# Side-chain replacements in a minibinder against a Chitinophaga DUF4279 protein

Target, a DUF4279 domain-containing protein from Chitinophaga: MPCNLRITGKDFDISSFLSGTELLVVKTGSKGEPRSPLRPNGEKLPYTFLTIETSRAEFGDFDTQVKDTIVYFQMHREQLLQIKETKGIDQVSLDFGIESSEDQFSQQIFLPVELIGLAAELGISIQISIYRGEYH

Starting minibinder, 82 residues: GREERRKAMIRLHAELASSMSPEESRRLDQAFDLVIKDPEALRRLEDLAMEASKNQEDPEARAKLQDEATELLDLMEELDKQ

Modelled complex:
Amino acid sequence: MPCNLRITGKDFDISSFLSGTELLVVKTGSKGEPRSPLRPNGEKLPYTFLTIETSRAEFGDFDTQVKDTIVYFQMHREQLLQIKETKGIDQVSLDFGIESSEDQFSQQIFLPVELIGLAAELGISIQISIYRGEYH
Amino acid sequence: GREERRKAMIRLHAELASSMSPEESRRLDQAFDLVIKDPEALRRLEDLAMEASKNQEDPEARAKLQDEATELLDLMEELDKQ
């Protein structure tokens, strides 16, 4: 999933935050639990995390990732406003996963003011993860 | 081919990063950089990524393959400390 909202915190209480919400949660993990349930004696999570999918658009479709995310933030604005009031949340980031191509002279990433305004209101940082066209 | 292996690697990275803070994600990036510089590690990680892509319908198999990828990445970090 190339487009997701990540909420992390060492003292983050996911159950309290999600109580009564309809957010599309795709992944969670609690501090101190095994990172992998297949390795119960392996590495323990150093923080609690919650991952929300804001778009199902692929890595090659940044414009749709943005449009879907704007709609998602507008639809769930009241629930997402609780992020700023939730103790124990340390970081909140929206990650756009995109591909770069060596066949392009330039690649433009346009962040509409609507997205910037919503992210700022909700206390959400924007991250852009660019995957190289070649790595050999 | 090569493009298919590249897309599988991108999906693997994104799946691993989706549960990480920005700091942990930067460490994951560094581990991938170590793998890219080592032809045997790169082949192994690409093979794991490709197999994970083939098992999209089997969450347990994908989780196992992601665990194997994490073990390889951890090994590369440990060797780099030596």

The site comprised strands and their neighbouring loops. Binder helix 1 ran from the target's E134 and Y135 past F59, E99 and Y131 to K27 and F49. The following loop and the start of helix 2 met target Y47 and Q91, helix 3 lay beside target Y135, and helix 4 reached target S36 and R39.

Every structure and binding outcome described here was computed, not measured. Each design was built from, and compared with, the best one so far, termed the baseline. All replacements were in the binder.

## 1. M20A/E71L

In short, M20A/E71L was predicted to bind worse than the starting design. Loop position 20 only grazed target R6 and Y47, whether methionine or alanine. In helix 4, L71 rested against target R39, which glutamate had hardly reached. These contacts did not explain the decline, and neither replacement was kept.

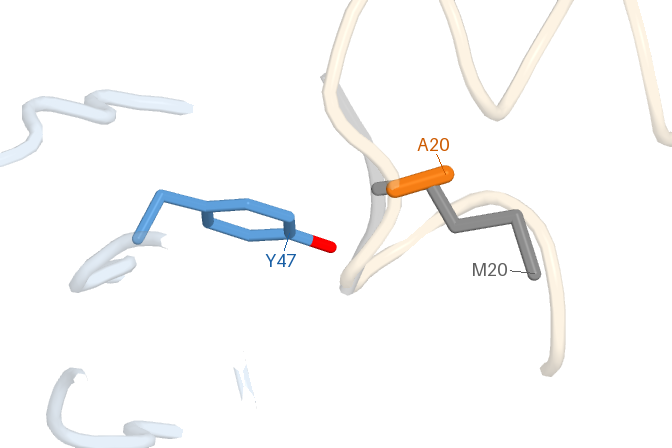
M20A beside target Y47, with the old side chain gray, the new one orange and target residues blue, as in all close-ups. The close-ups each come from a single predicted structure, whose polar contacts are dashed; the text follows the consensus of the predictions, so the two can differ.

## 2. E24Y/E46F

Predicted binding after E24Y/E46F was greatly reduced, and the variant could not be placed reliably on the target. In helix 2, E24 had formed a salt bridge with target R35 and a hydrogen bond with target Y47. In helix 3, E46 had hydrogen-bonded to target Y135 and H136. Bulky rings may have fitted these polar sites poorly, although their separate effects were unknown. The baseline stood.

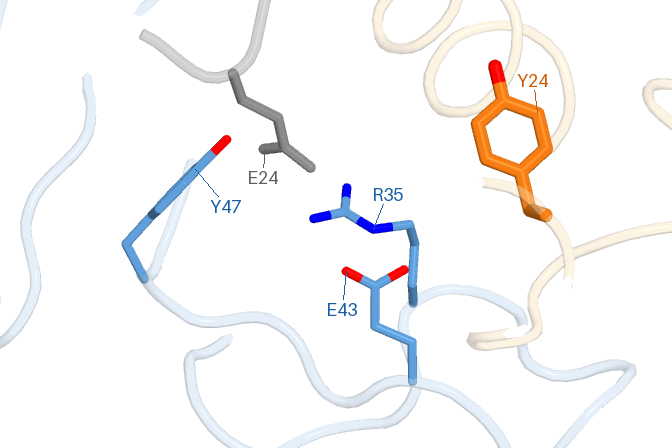
E24Y with target R35, E43 and Y47, the variant overlaid on the earlier pose.

## 3. S18E/E24Q

The modelled affinity of S18E/E24Q was lower than the baseline's. Glutamate at position 18, late in helix 1, kept the backbone hydrogen bond to target T51 but lost serine's bond to target K27, despite its complementary charge. Binder E15 also lost its backbone bond to that lysine. Q24 still touched target Y47, without the hydrogen bond to it or the salt bridge to target R35. These polar losses plausibly outweighed a new bond from the binder's S19 backbone to target Y47, and the pair was dropped.

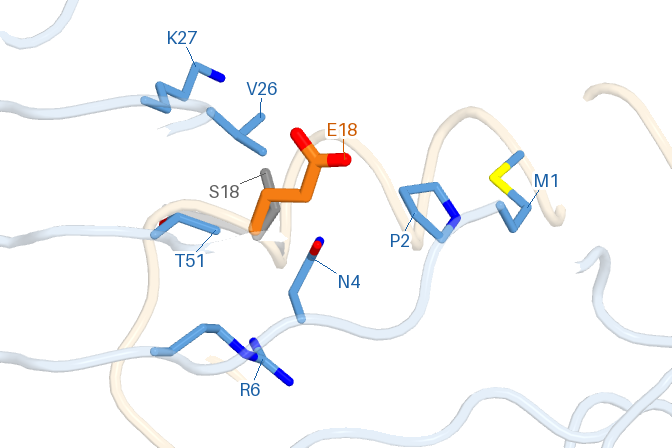
S18E among target residues including R6, K27 and T51.

## 4. L42N/E46N

In the L42N/E46N variant, predicted binding was about as strong as in the baseline. Both helix 3 positions lost contact with target Y135. N42 instead hydrogen-bonded to the backbone of target H136, which N46 scarcely reached, and binder D33 gained a salt bridge with target R132. This edge of the interface appeared to accept alternative polar arrangements, but the baseline was retained.

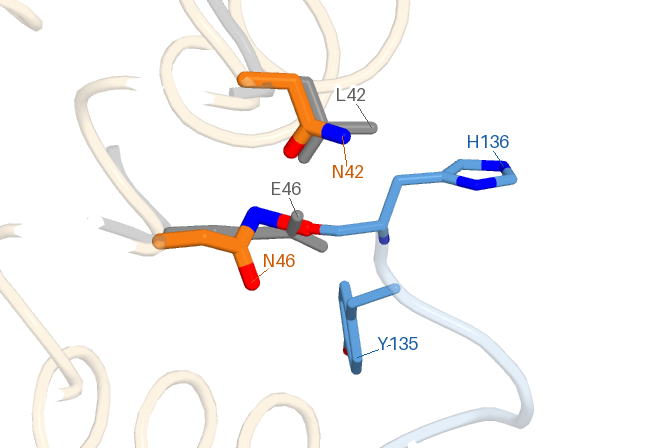
L42N and E46N beside target Y135 and H136.

## 5. I10R/P22Q

With I10R/P22Q, predicted binding improved over the baseline. In helix 1, R10 preserved isoleucine's contacts with target F59, E99 and Y131 and took over the salt bridge to E99 from binder K7. Arginine seemed suited to this mixed patch, since its hydrocarbon stem can lie against rings while its tip pairs with an acid.

At the start of helix 2, P22 had rested on target Q91, whereas Q22 hydrogen-bonded to it through the backbone, possibly using the amide hydrogen that proline lacks. Binder R6 also gained a salt bridge with target E134. The contributions could not be separated, and both replacements entered the baseline.

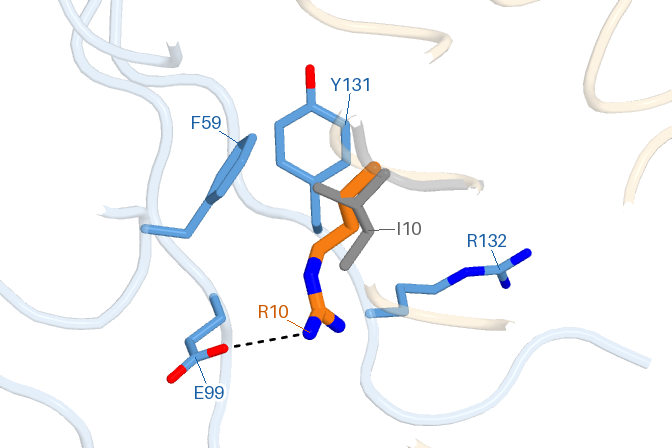
I10R with target F59, E99, Y131 and R132.

## 6. S18N/R27A

The outlook for S18N/R27A was much worse predicted binding. The binder adopted a different pose, in which N18 merely brushed target I130 and serine's bonds to target K27 and T51 were absent. Position 27, in helix 2, had no persistent target contact before or after. Together with design 3, this suggested that position 18 preferred a small hydroxyl side chain, although neither design changed it alone. The variant was discarded.

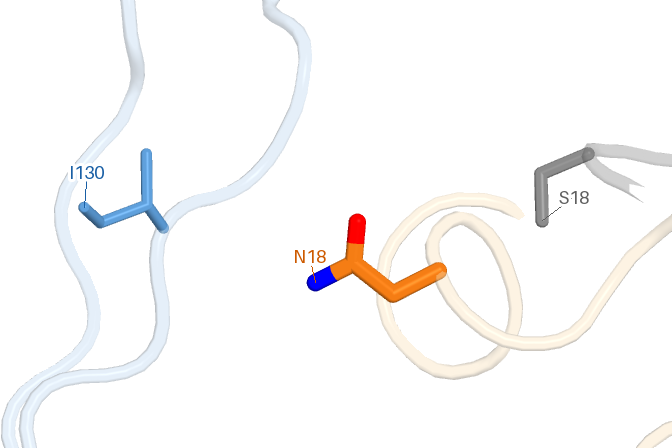
S18N near target I130, with the old binder overlaid on the new pose.

## 7. Q22S/E24D

Binding after Q22S/E24D was computed to be essentially unchanged. S22 retained the backbone bond to target Q91 and added one from its hydroxyl. The shorter D24 still touched and hydrogen-bonded to target Y47, giving up both the salt bridge with target R35 and a potentially repulsive approach to target E43. Binder E15 gained a salt bridge with target K27. Gains and losses may have balanced, and the baseline remained.

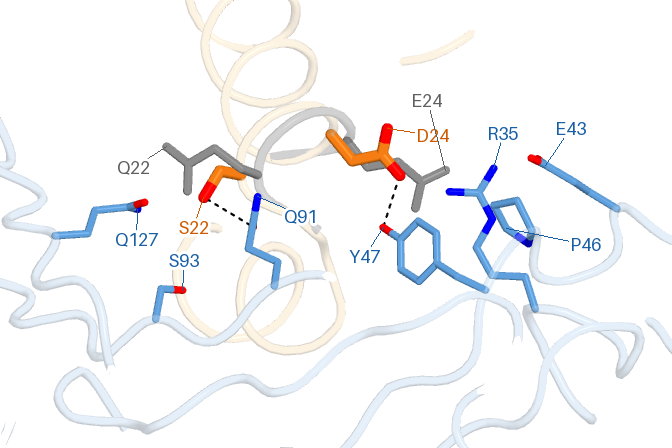
Q22S and E24D with target residues including R35, E43, Y47 and Q91.

## 8. E24D/A63L

The E24D/A63L variant had a higher predicted affinity than the baseline. D24 behaved as in design 7, and the salt bridge from binder E15 to target K27 reappeared. In helix 4, A63 had touched only target L38, while leucine extended to P37 as well. Because E24D had given no gain alongside Q22S, better coverage of this nonpolar loop was the likelier explanation. Both replacements were carried forward, despite binder D74 now lying near the like-charged target E43.

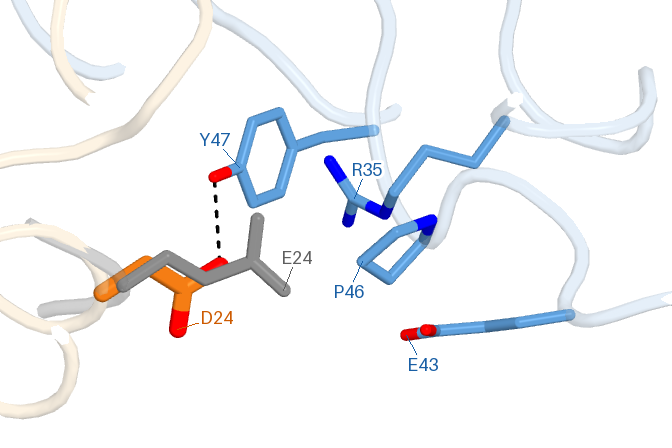
E24D with target R35, E43, P46 and Y47.

## 9. E15R/A17S

In the E15R/A17S variant, modelled binding was far weaker than in the baseline, with no dependable binding arrangement. In helix 1, E15 had held target K27 through a salt bridge and a backbone hydrogen bond, and the A17 backbone had bonded to target R6. Placing a positive charge near this basic patch may have caused repulsion, although serine could also have unsettled the helix. Neither replacement was adopted.

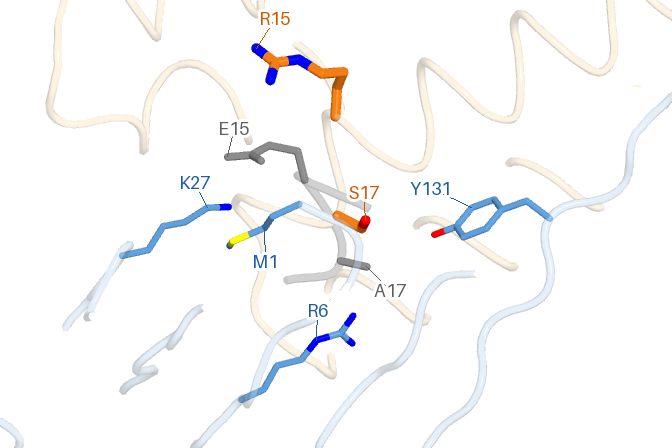
E15R and A17S with target M1, R6, K27 and Y131, the variant overlaid on the earlier pose.

## 10. R6Y/S21A

With R6Y/S21A, predicted binding deteriorated sharply, and the binder's position became uncertain. Binder R6, early in helix 1, had lain along target G133, E134 and Y135 and hydrogen-bonded to the G133 backbone. Loop residue S21 had bonded to target Y47 through both backbone and hydroxyl. A rigid ring at position 6 or the minimal side chain at 21 could have been responsible. The baseline was kept.

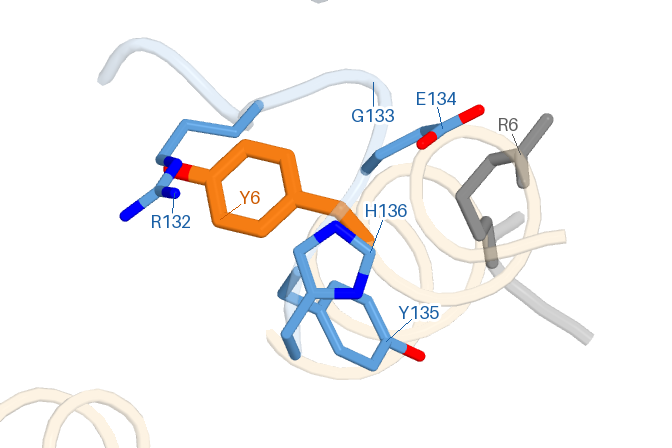
R6Y beside target R132 through H136, the variant overlaid on the earlier pose.

## 11. Q22R/L42I

In brief, Q22R/L42I was predicted to make little difference to binding. R22 preserved the backbone bond to target Q91, as serine had, suggesting that this contact depended little on the side chain. I42 largely withdrew from target Y135, but binder E46 settled against that ring, and binder D24 gained a salt bridge with target R35. The replacements were not retained.

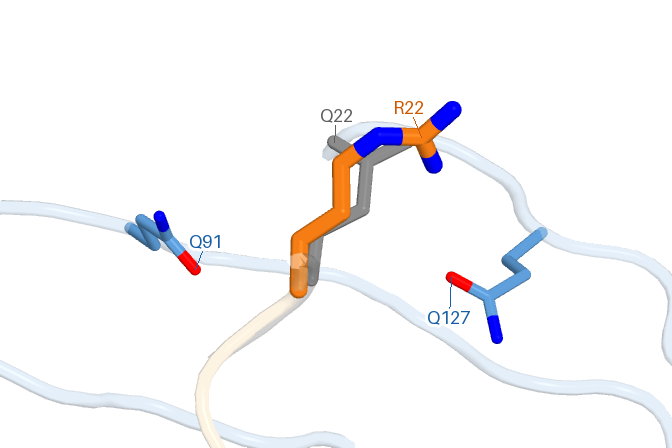
Q22R beside target Q91 and Q127.

## 12. R10M/A14Y

Modelled binding after R10M/A14Y stayed about level. M10 kept the contacts with target F59, E99 and Y131, while the salt bridge to E99 passed back to binder K7. One helical turn away, A14 had touched only target F59. Tyrosine also reached target M1, P2, N4, D95, G97 and Y131 and hydrogen-bonded to the target backbone. Meanwhile, binder E15 lost its salt bridge with target K27. The broader contact brought no net predicted benefit, so the baseline stood.

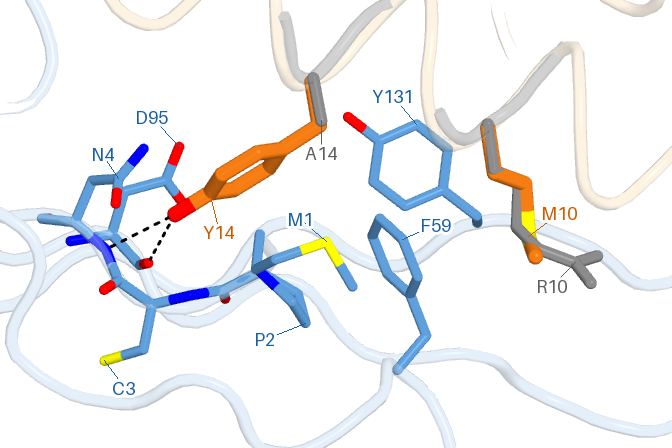
R10M and A14Y among target residues including M1, N4, F59, D95 and Y131.

## 13. S19M/I36S

The computed affinity of S19M/I36S fell far below the baseline's, and no trustworthy complex emerged. S19, at the end of helix 1, had sat against target F49, and I36, in helix 2, against target Y135. Methionine may have crowded the first site, or serine may have removed nonpolar support from the second. Both replacements were set aside.

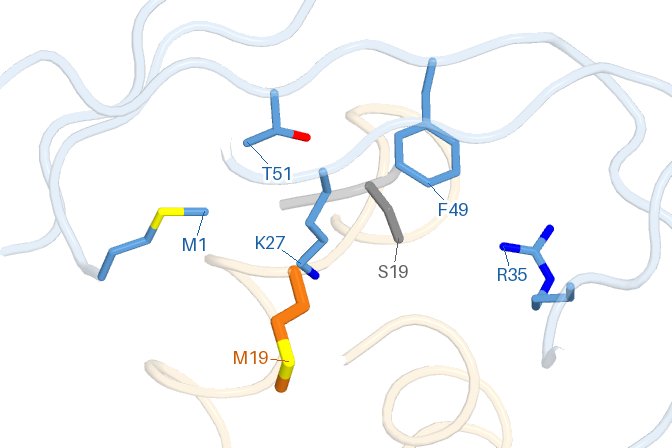
S19M with target residues including K27, F49 and T51, the variant overlaid on the earlier pose.

## 14. S21N/L63Q

In the S21N/L63Q variant, predicted binding was stronger than in the baseline. N21 lost serine's side-chain hydrogen bond to target Y47 but still lay against that residue, kept the backbone bond and additionally reached target T8. Q63 covered target P37 and L38 as leucine had, suggesting that reach mattered more there than a fully nonpolar side chain. Binder E60 also came to rest on target L38. Neither replacement could be credited alone, and both joined the baseline.

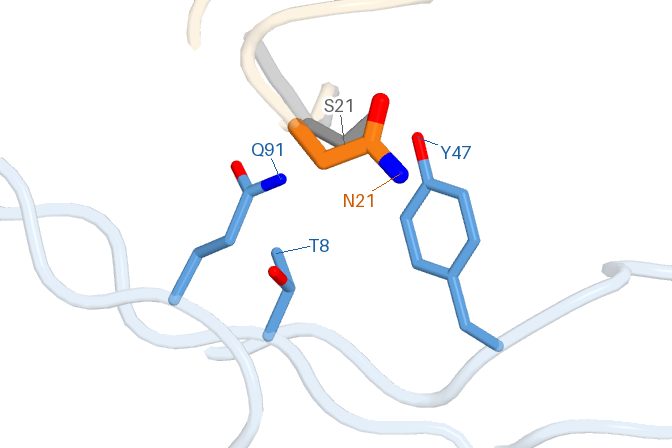
S21N with target T8, Y47 and Q91.

## 15. M20I/D24A

With M20I/D24A, predicted binding declined steeply, leaving the pose unresolved. Alanine could not supply the hydrogen bond that D24 had made to target Y47, and every design lacking an acid at position 24 had fared worse. However, M20 had now also been replaced in both this design and design 1, each predicted to bind worse. Since it only skimmed target R6, T8 and Y47, it may have helped shape the binder's loop. The baseline was unchanged.

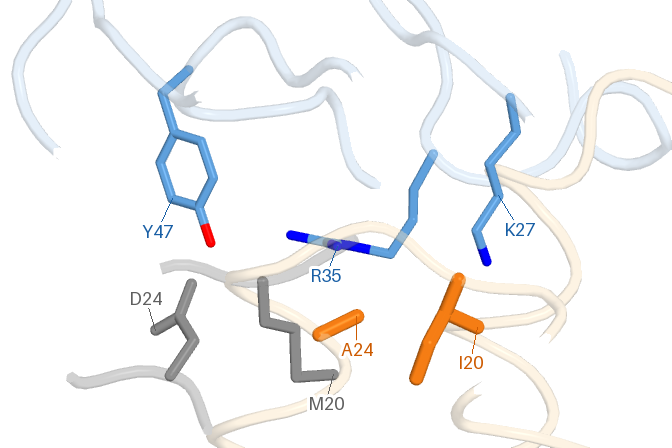
M20I and D24A with target K27, R35 and Y47, the variant overlaid on the earlier pose.

## 16. R6V/E71T

For R6V/E71T, the prediction was of little change in binding. V6 still lay against target G133 and Y135, without arginine's hydrogen bond to the G133 backbone or salt bridge to E134. T71 hydrogen-bonded to target R39, with which E71 had by then formed a salt bridge. Neither charge appeared essential, so lost arginine bonds alone were unlikely to explain design 10. The pair was not kept.

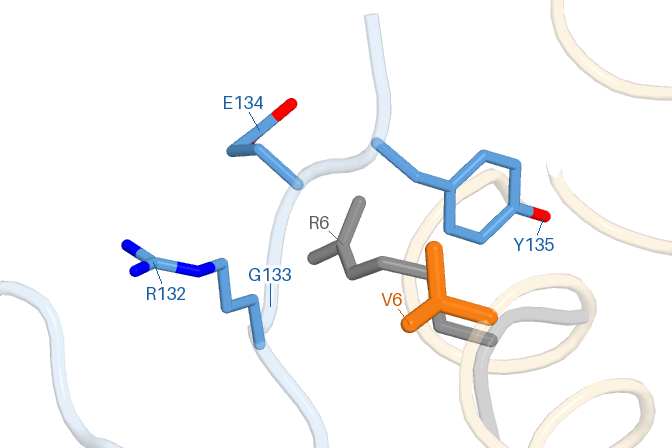
R6V beside target R132, G133, E134 and Y135.

## 17. R11L/E60F

Predicted binding after R11L/E60F remained much the same. In helix 1, L11 exchanged arginine's salt bridge with target E58 for contact with target F59. In helix 4, F60 leaned on target L38 as glutamate had. The added nonpolar surface offered no evident advantage, and the baseline was retained.

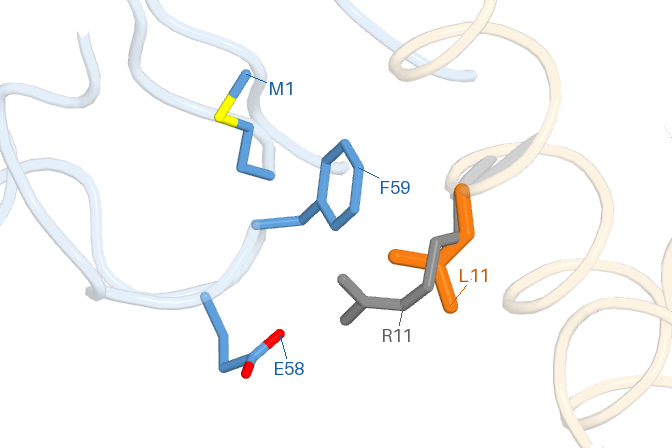
R11L with target M1, E58 and F59.

## Final design and the target's preferences

Design 14 was the best overall and was predicted to bind far better than the start, with a confidently modelled interface. It carried I10R/S21N/P22Q/E24D/A63Q.

Final sequence: GREERRKAMRRLHAELASSMNQEDSRRLDQAFDLVIKDPEALRRLEDLAMEASKNQEDPEARQKLQDEATELLDLMEELDKQ

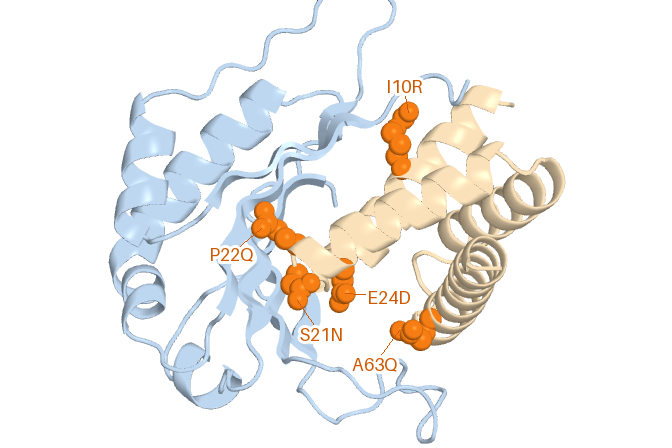
The final complex, with the target pale blue, the binder pale orange and side chains differing from the start as orange spheres.

Because replacements came in pairs, preferences at single positions remained inferences. Along helix 1, the predictions favored a long side chain at position 10 against target F59, E99 and Y131, with a basic residue available to pair with E99. They also favored an acid at 15 and serine at 18 for target K27, and a small residue at 19 against target F49.

Around target Y47, they favored retaining binder M20, with asparagine at 21 and an acid at 24, followed closely by a nonproline residue at 22 whose backbone could bond to target Q91. Farther along, they favored a nonpolar residue at 36 against target Y135 and a side chain at 63 long enough to span target P37 and L38. Binder positions 11, 14, 42 and 60 appeared more permissive.

The changes to avoid, on these predictions, were a positive charge at 15, larger residues at 18 or 19, loss of the acid at 24, serine at 36, and possibly aromatic rings at 6 or 46.